Designing a minibinder against a bacterial MmcQ/YjbR family DNA-binding protein

Target sequence: MARAGRCRCRPGRVQAGCRVSARGSPPLDRALVNLSTARRLALSLPDVTEEDHHGRPSFRVRGRIFATVPDQEHLNIFIEPMDVDGVVRLDPDVFAPVMWGQEVKGVRVHLPRASSVMVRDLLTAAWRRKAPKRGR

Starting binder: NVYKKIIKFFKDLIKDPSLTVLEMMDKLDFEAEDIIEDDAENEEQKKTVLKMHKEMLKYIKSLQ

Backbone model:
Amino acid sequence: MARAGRCRCRPGRVQAGCRVSARGSPPLDRALVNLSTARRLALSLPDVTEEDHHGRPSFRVRGRIFATVPDQEHLNIFIEPMDVDGVVRLDPDVFAPVMWGQEVKGVRVHLPRASSVMVRDLLTAAWRRKAPKRGR
Amino acid sequence: NVYKKIIKFFKDLIKDPSLTVLEMMDKLDFEAEDIIEDDAENEEQKKTVLKMHKEMLKYIKSLQ
């Protein structure tokens, strides 16, 4: 039985907390991530701006880069280098190491195959590395 | 001082044979940002490091 004050999801209308649409939207646990979605997730973090990075977008917290966009289907996320192998092992079809020379710098994410939850978690981890510390 | 720090980093960077031009630019970007946020003491130093960073990027791009 529905309750008074219940959330009614109309066809074509989606709100926070109304996850299922009557229009047969794809399951959210397999939601496709595209660059627009990745951008929104990055910009939702505090003090984040999107700026040019040698002709490609970058996401920065107070000027410091924590992610870049190498092409329309990938996102480079600069997490702790020690964590990269573990992330890649979770799904090697989605995640690959970003290497600058011999140095591991982060993870490259294949957005069409990534989950939005995982992208958000990786972006948050990279952002935390670069965010201001100690009272600012 | 911050000027010596970025100059040393740049000199080491352009001599590293394992780096592509794009990788050199990315590494320099990261170092310049860190110096500006962590080491620079005033706006004059930040402005000078930014200017040095732009000139160093121009040199790196010319290596292509």

All structures and binding effects described here, however plausible, are computed predictions rather than measurements.

We begin with K27R, in the binder's second helix. The predicted verdict is an impaired binder. Lys27 lies against the target's Trp100 and forms a salt bridge with its Glu103, whereas the variant has no reliable docked position. Arginine keeps the charge, so the shape of lysine may matter too. The starting design remains the parent, the best design so far and the basis for the next step.

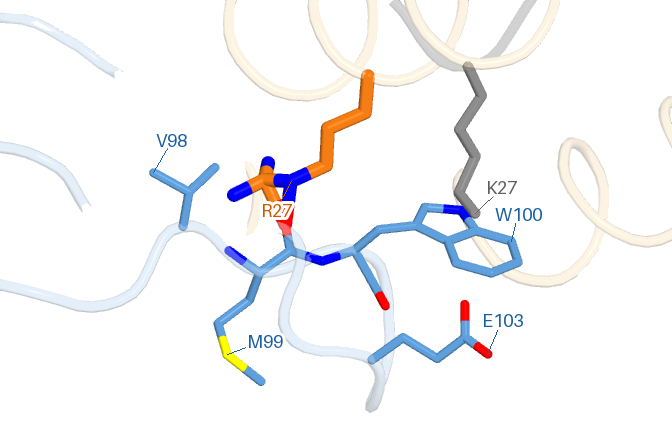
K27R near the target's Trp100 and Glu103, with the old side chain gray, the new one orange and target residues blue. Here and below, any dashes link polar atoms that lie close in one sampled model; some don't hold up in repeat predictions, and the text doesn't count them.

With E23L, D29N and E37Q in place, the binder appears to bind far more weakly than the parent. On the target, Glu23 touches Trp100 and hydrogen-bonds to the Gly101 backbone, Asp29 hydrogen-bonds to His53 and His54, and Glu37 rests against Arg64. The variant cannot be placed with confidence. Losing three negative charges beside a basic surface is a plausible cause.

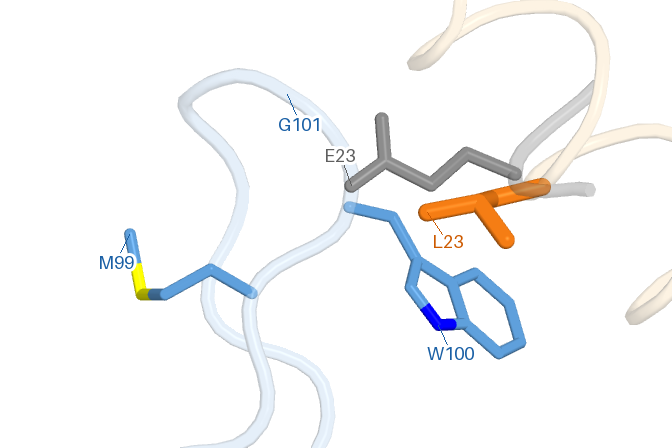
E23L by the target's Trp100 and Gly101, with the variant overlaid on the parent's pose.

The E23R variant should bind much less tightly than the parent. Its placement is uncertain, and arginine cannot accept a hydrogen bond as glutamate does. We can infer that the site by the target's Trp100 and Gly101 prefers the acid.

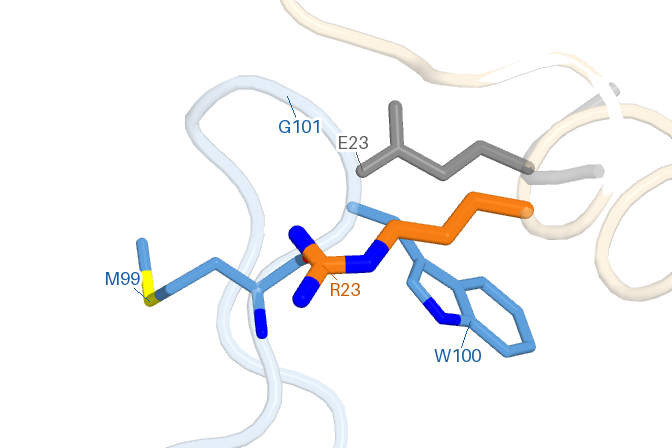
E23R beside the target's Met99, Trp100 and Gly101.

Next come D26M, D29L and E33D, and the prediction is a severely impaired binder. In the parent, Asp26 and Asp29 hydrogen-bond to the target's His53, while Glu33 pairs with its Arg60 and bonds to its Ile65 backbone. No dependable complex emerges. Hydrophobic side chains cannot reproduce the histidine bonds, and aspartate has less reach, but these effects cannot be separated.

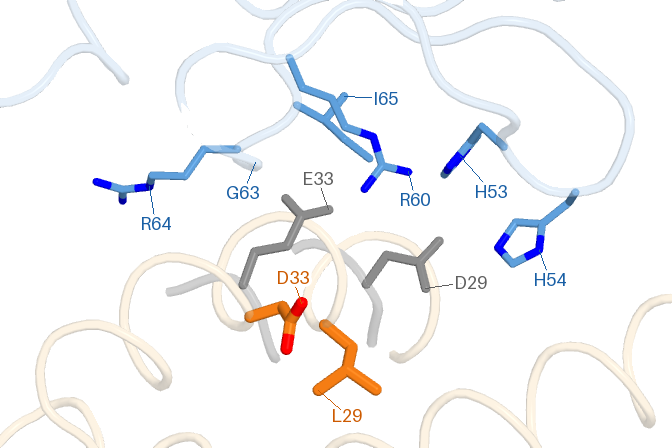
E33D and D29L near the target's His53, His54, Arg60 and Ile65, superimposed on the parent's pose.

With M25Y, predicted binding falls below the parent's. Met25 nestles against the target's His54, and the tyrosine variant finds no convincing fit. A flexible chain may suit this spot better than a rigid ring.

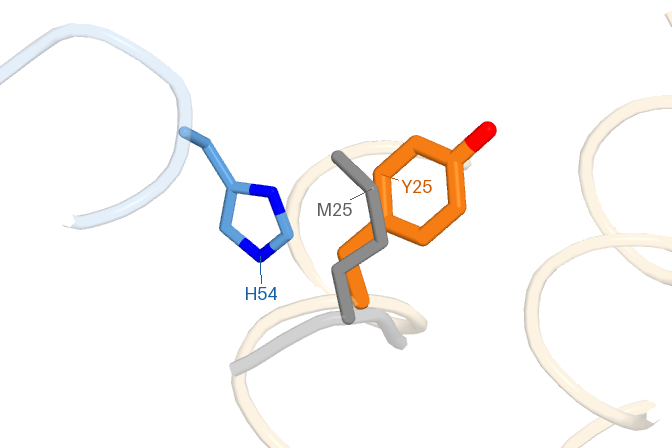
M25Y next to the target's His54.

The variant with K27R, E37R and L57S should bind far less tightly, and its docking is unresolved. It repeats an unfavorable substitution, puts positive charge by the target's Arg64, and removes the third-helix leucine that touches the target's His54. Each could contribute.

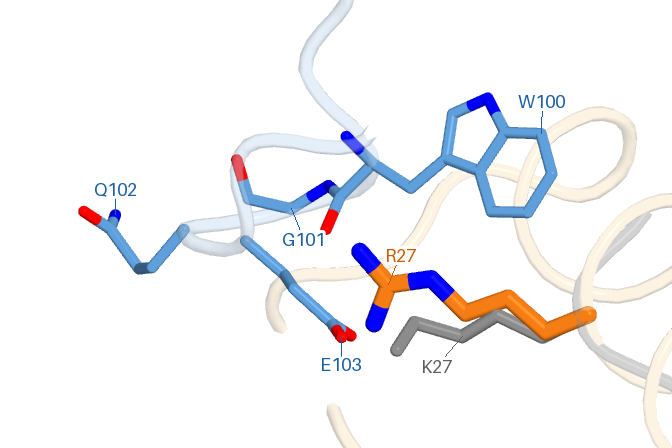
K27R near the target's Trp100 and Glu103, overlaid on the parent's pose.

For D26E, F30Y and D34S, the computed verdict is a greatly impaired binder. On the target, Asp26 engages His53 and Trp100, Phe30 sits among Ile65, Phe78, Trp100 and Lys105, and Asp34 pairs with Arg64. Serine gives up that charge pairing, but with no trustworthy pose we cannot assign blame.

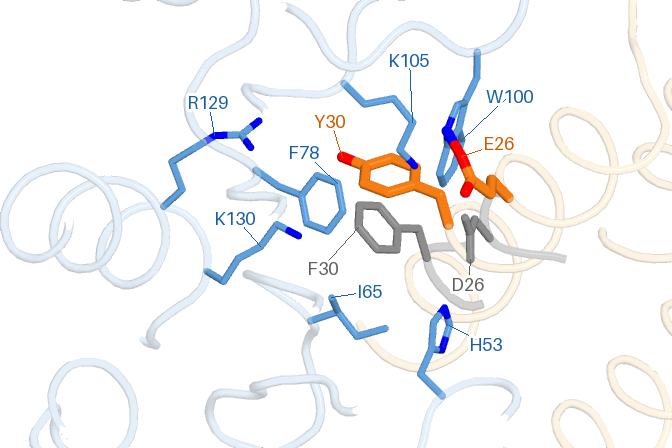
F30Y and D26E among the target's His53, Ile65, Phe78, Trp100 and Lys105.

With F30V alone, the binder is expected to underperform the parent. Its position on the target becomes doubtful. Valine is probably too small to fill the largely hydrophobic pocket that holds the phenylalanine ring.

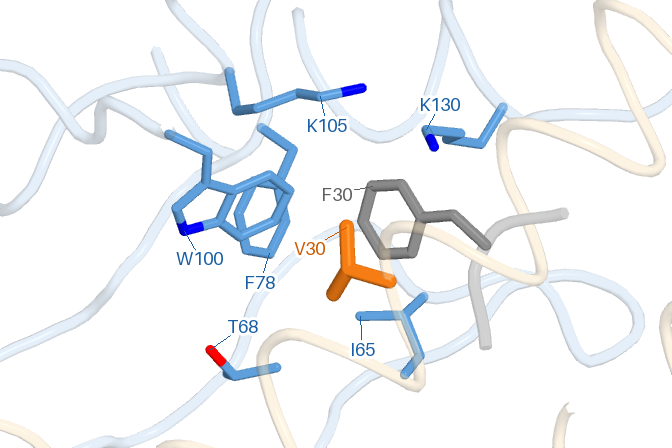
F30V facing the target's Ile65, Phe78, Trp100 and Lys105.

Combining D29N, F30L and L57S should weaken binding greatly, and again no clear complex forms. The binder loses its ring in the pocket, a charge by the target's histidines and a hydrophobic contact with the target's His54. Any of these may matter. We still have the original parent.

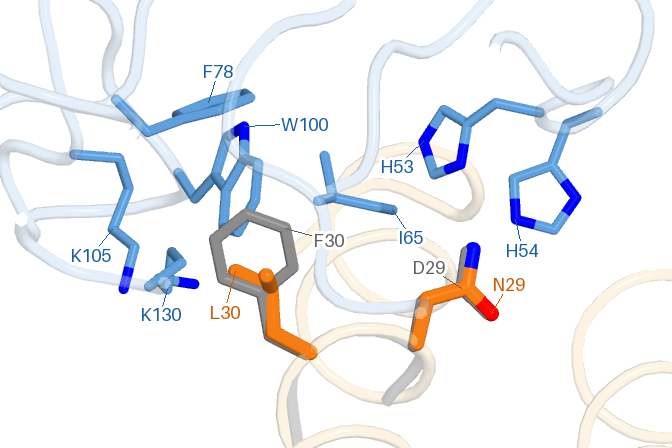
F30L and D29N near the target's His53, His54, Phe78 and Trp100, laid onto the parent's pose.

Now take F30Y by itself. The predicted verdict is an improved binder. Tyr30 keeps the phenylalanine's pocket contacts and also touches and hydrogen-bonds to the target's Lys130. The binder's Asp34 gains a salt bridge to that lysine, and its Glu31 gains one to the target's Lys105, though it also approaches the like-charged Glu103. Tyrosine seems to suit a greasy pocket with a polar rim. The earlier loss with F30Y therefore probably involved D26E, D34S or both. This variant becomes the parent.

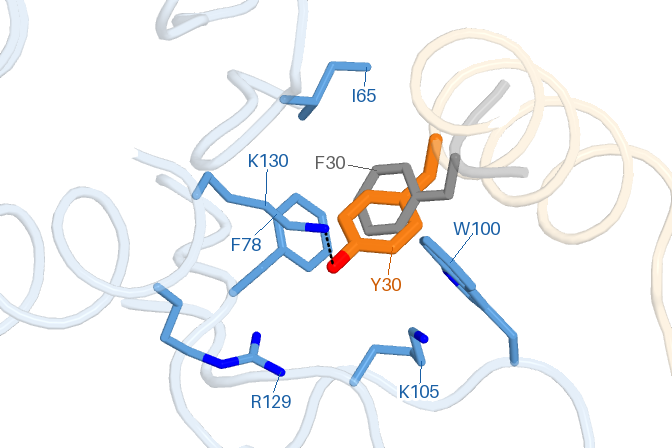
F30Y among the target's Ile65, Phe78, Trp100, Lys105 and Lys130.

With K51L, in the third helix, the binder appears to bind much more weakly than the new parent. Neither side chain makes lasting contact with the target. The binder's Glu31 no longer sits near the target's Glu103, which should if anything help, so the contacts do not explain the result.

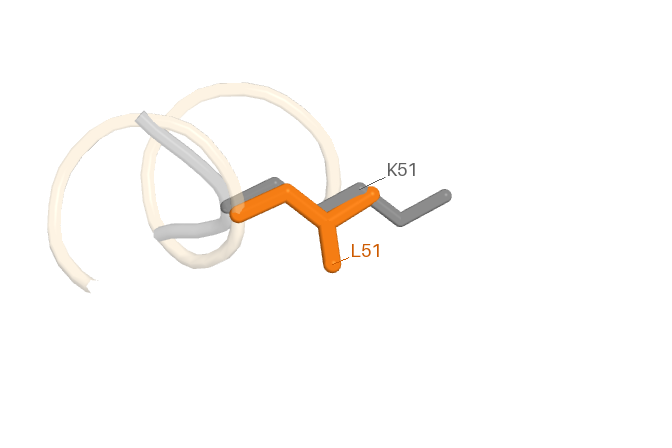
K51L, with no target residue close enough to draw.

The variant carrying I7T, L22D and K47Q should bind far less tightly. Ile7 in the first helix and Lys47 in the third have no persistent target contacts, and Leu22 in the second only grazes the target's Arg56. The variant has no credible pose, perhaps because replacing two hydrophobic residues disturbs the binder's fold.

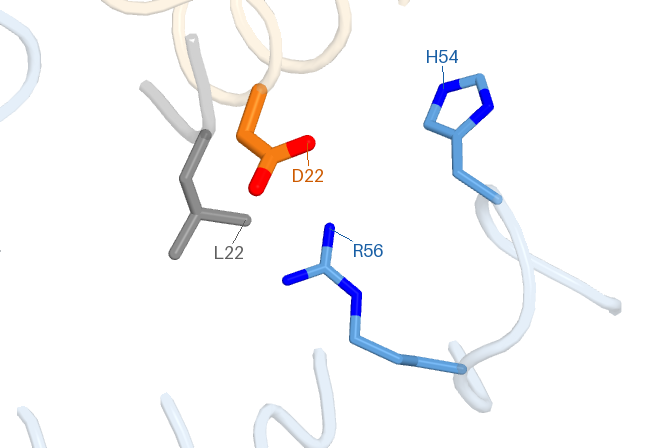
L22D near the target's His54 and Arg56.

For I7T alone, the forecast is a severely impaired binder. This substitution is enough to make docking unreliable, although Ile7 lies off the interface. Isoleucine may help hold the helices together in a way that the smaller, polar threonine cannot.

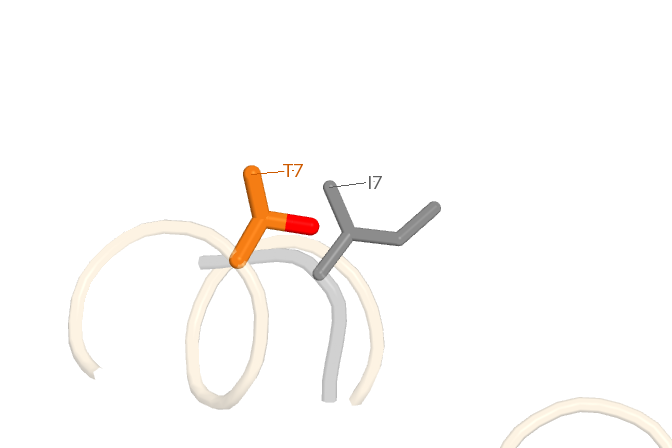
I7T, with no target residue within drawing range.

With E23Y, the binder is predicted to fall far short of the parent. Glu23 lies against the target's Trp100, and an aromatic replacement yields no settled arrangement. As with arginine, losing the acid or adding bulk may be responsible.

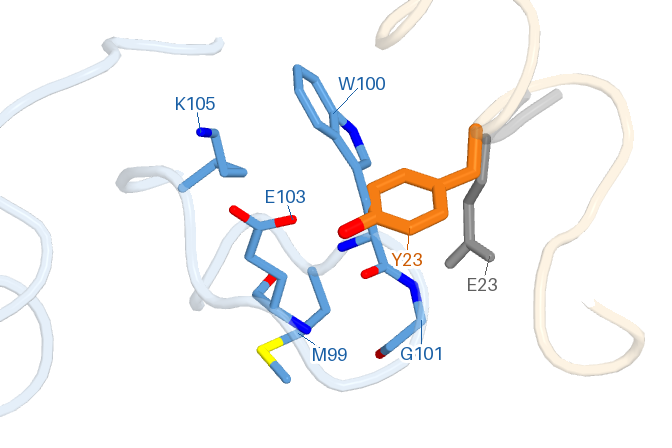
E23Y near the target's Trp100, Gly101 and Glu103, superimposed on the parent's pose.

The variant with K15A, D39F and S62T should bind far more tightly than the parent. These positions lie in the first, second and third helices respectively, and none holds a steady target contact before or after. An effect on the binder's own structure is possible, but the contacts offer no explanation and no single substitution can be credited. All three pass into the new parent.

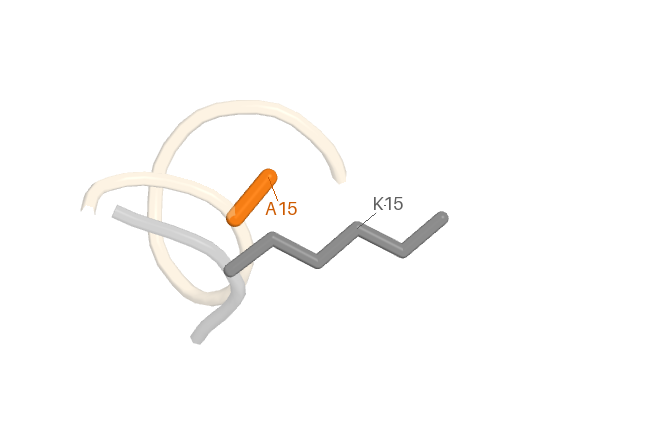
K15A, with no target residue nearby to draw.

For L22D on its own, the modelled verdict is a greatly impaired binder. Leu22 has no lasting target contact in this parent, while Asp22 forms a salt bridge with the target's Arg56. A new contact does not guarantee a gain: leucine may support the binder's packing, and losing it could cost more than the bridge repays.

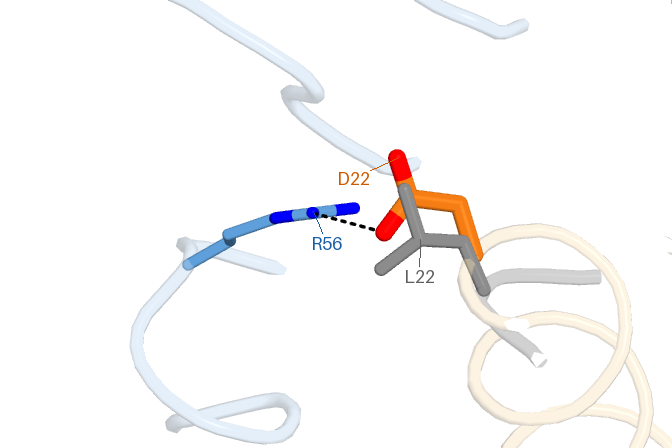
L22D beside the target's Arg56.

With K4D, A32T and L57M, the binder is expected to outbind the parent. Position 4 in the first helix and position 32 in the second remain without steady target contacts, and Met57 touches the target's His54 as leucine did. Bonding around that histidine shifts. The binder's Asp26 gains a hydrogen bond to it, the Met25 backbone loses one, and Asp29 trades its packing and side-chain bond for a bond to the histidine's backbone. This rearrangement may help, but the credit belongs to the set, and all three are kept.

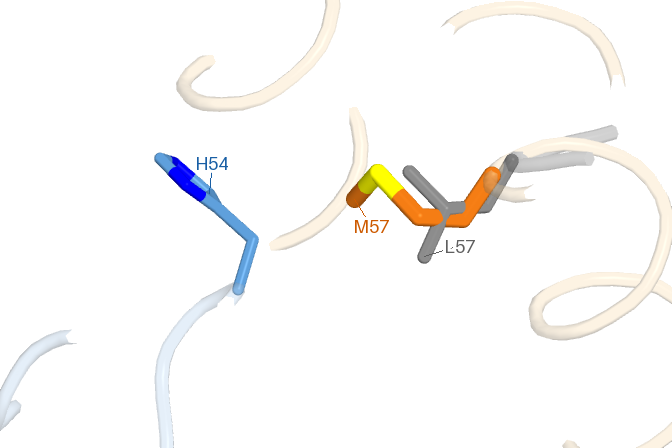
L57M against the target's His54.

This is the best design overall, carrying K4D, K15A, F30Y, A32T, D39F, L57M and S62T. Its interface is modelled with confidence, and its predicted binding is far better than the starting design's.

Final binder: NVYDKIIKFFKDLIADPSLTVLEMMDKLDYETEDIIEDFAENEEQKKTVLKMHKEMMKYIKTLQ

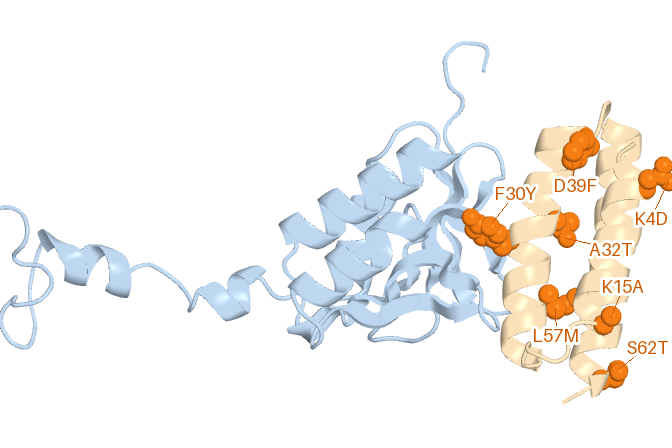
The final complex, with the target pale blue, the binder pale orange and side chains that differ from the start as orange spheres.

The predictions favor a binder whose second helix presents an aromatic ring surrounded by acids. Tyrosine does best of the residues tried at position 30, filling the target's Ile65, Phe78, Trp100 and Lys105 pocket while bonding to Lys130. The binder's Leu19, Glu23, Asp26 and Lys27 also cover the target's Trp100, with Lys27 pairing with Glu103. Aspartates at 26 and 29 bond to the target's His53 and His54, and flexible hydrophobic side chains at 25 and 57 lie against His54. Acids at 31, 33, 34, 37 and 38 meet the target's Arg60, Arg64, Lys105 and Lys130, though their individual worth is untested.

The predictions disfavor stripping away these acids, placing arginine or tyrosine at 23, tyrosine at 25 or arginine at 27, and shrinking residue 30. They also favor keeping the binder's Ile7, Leu22 and Lys51, since residues with little or no target contact can still strongly affect modelled binding.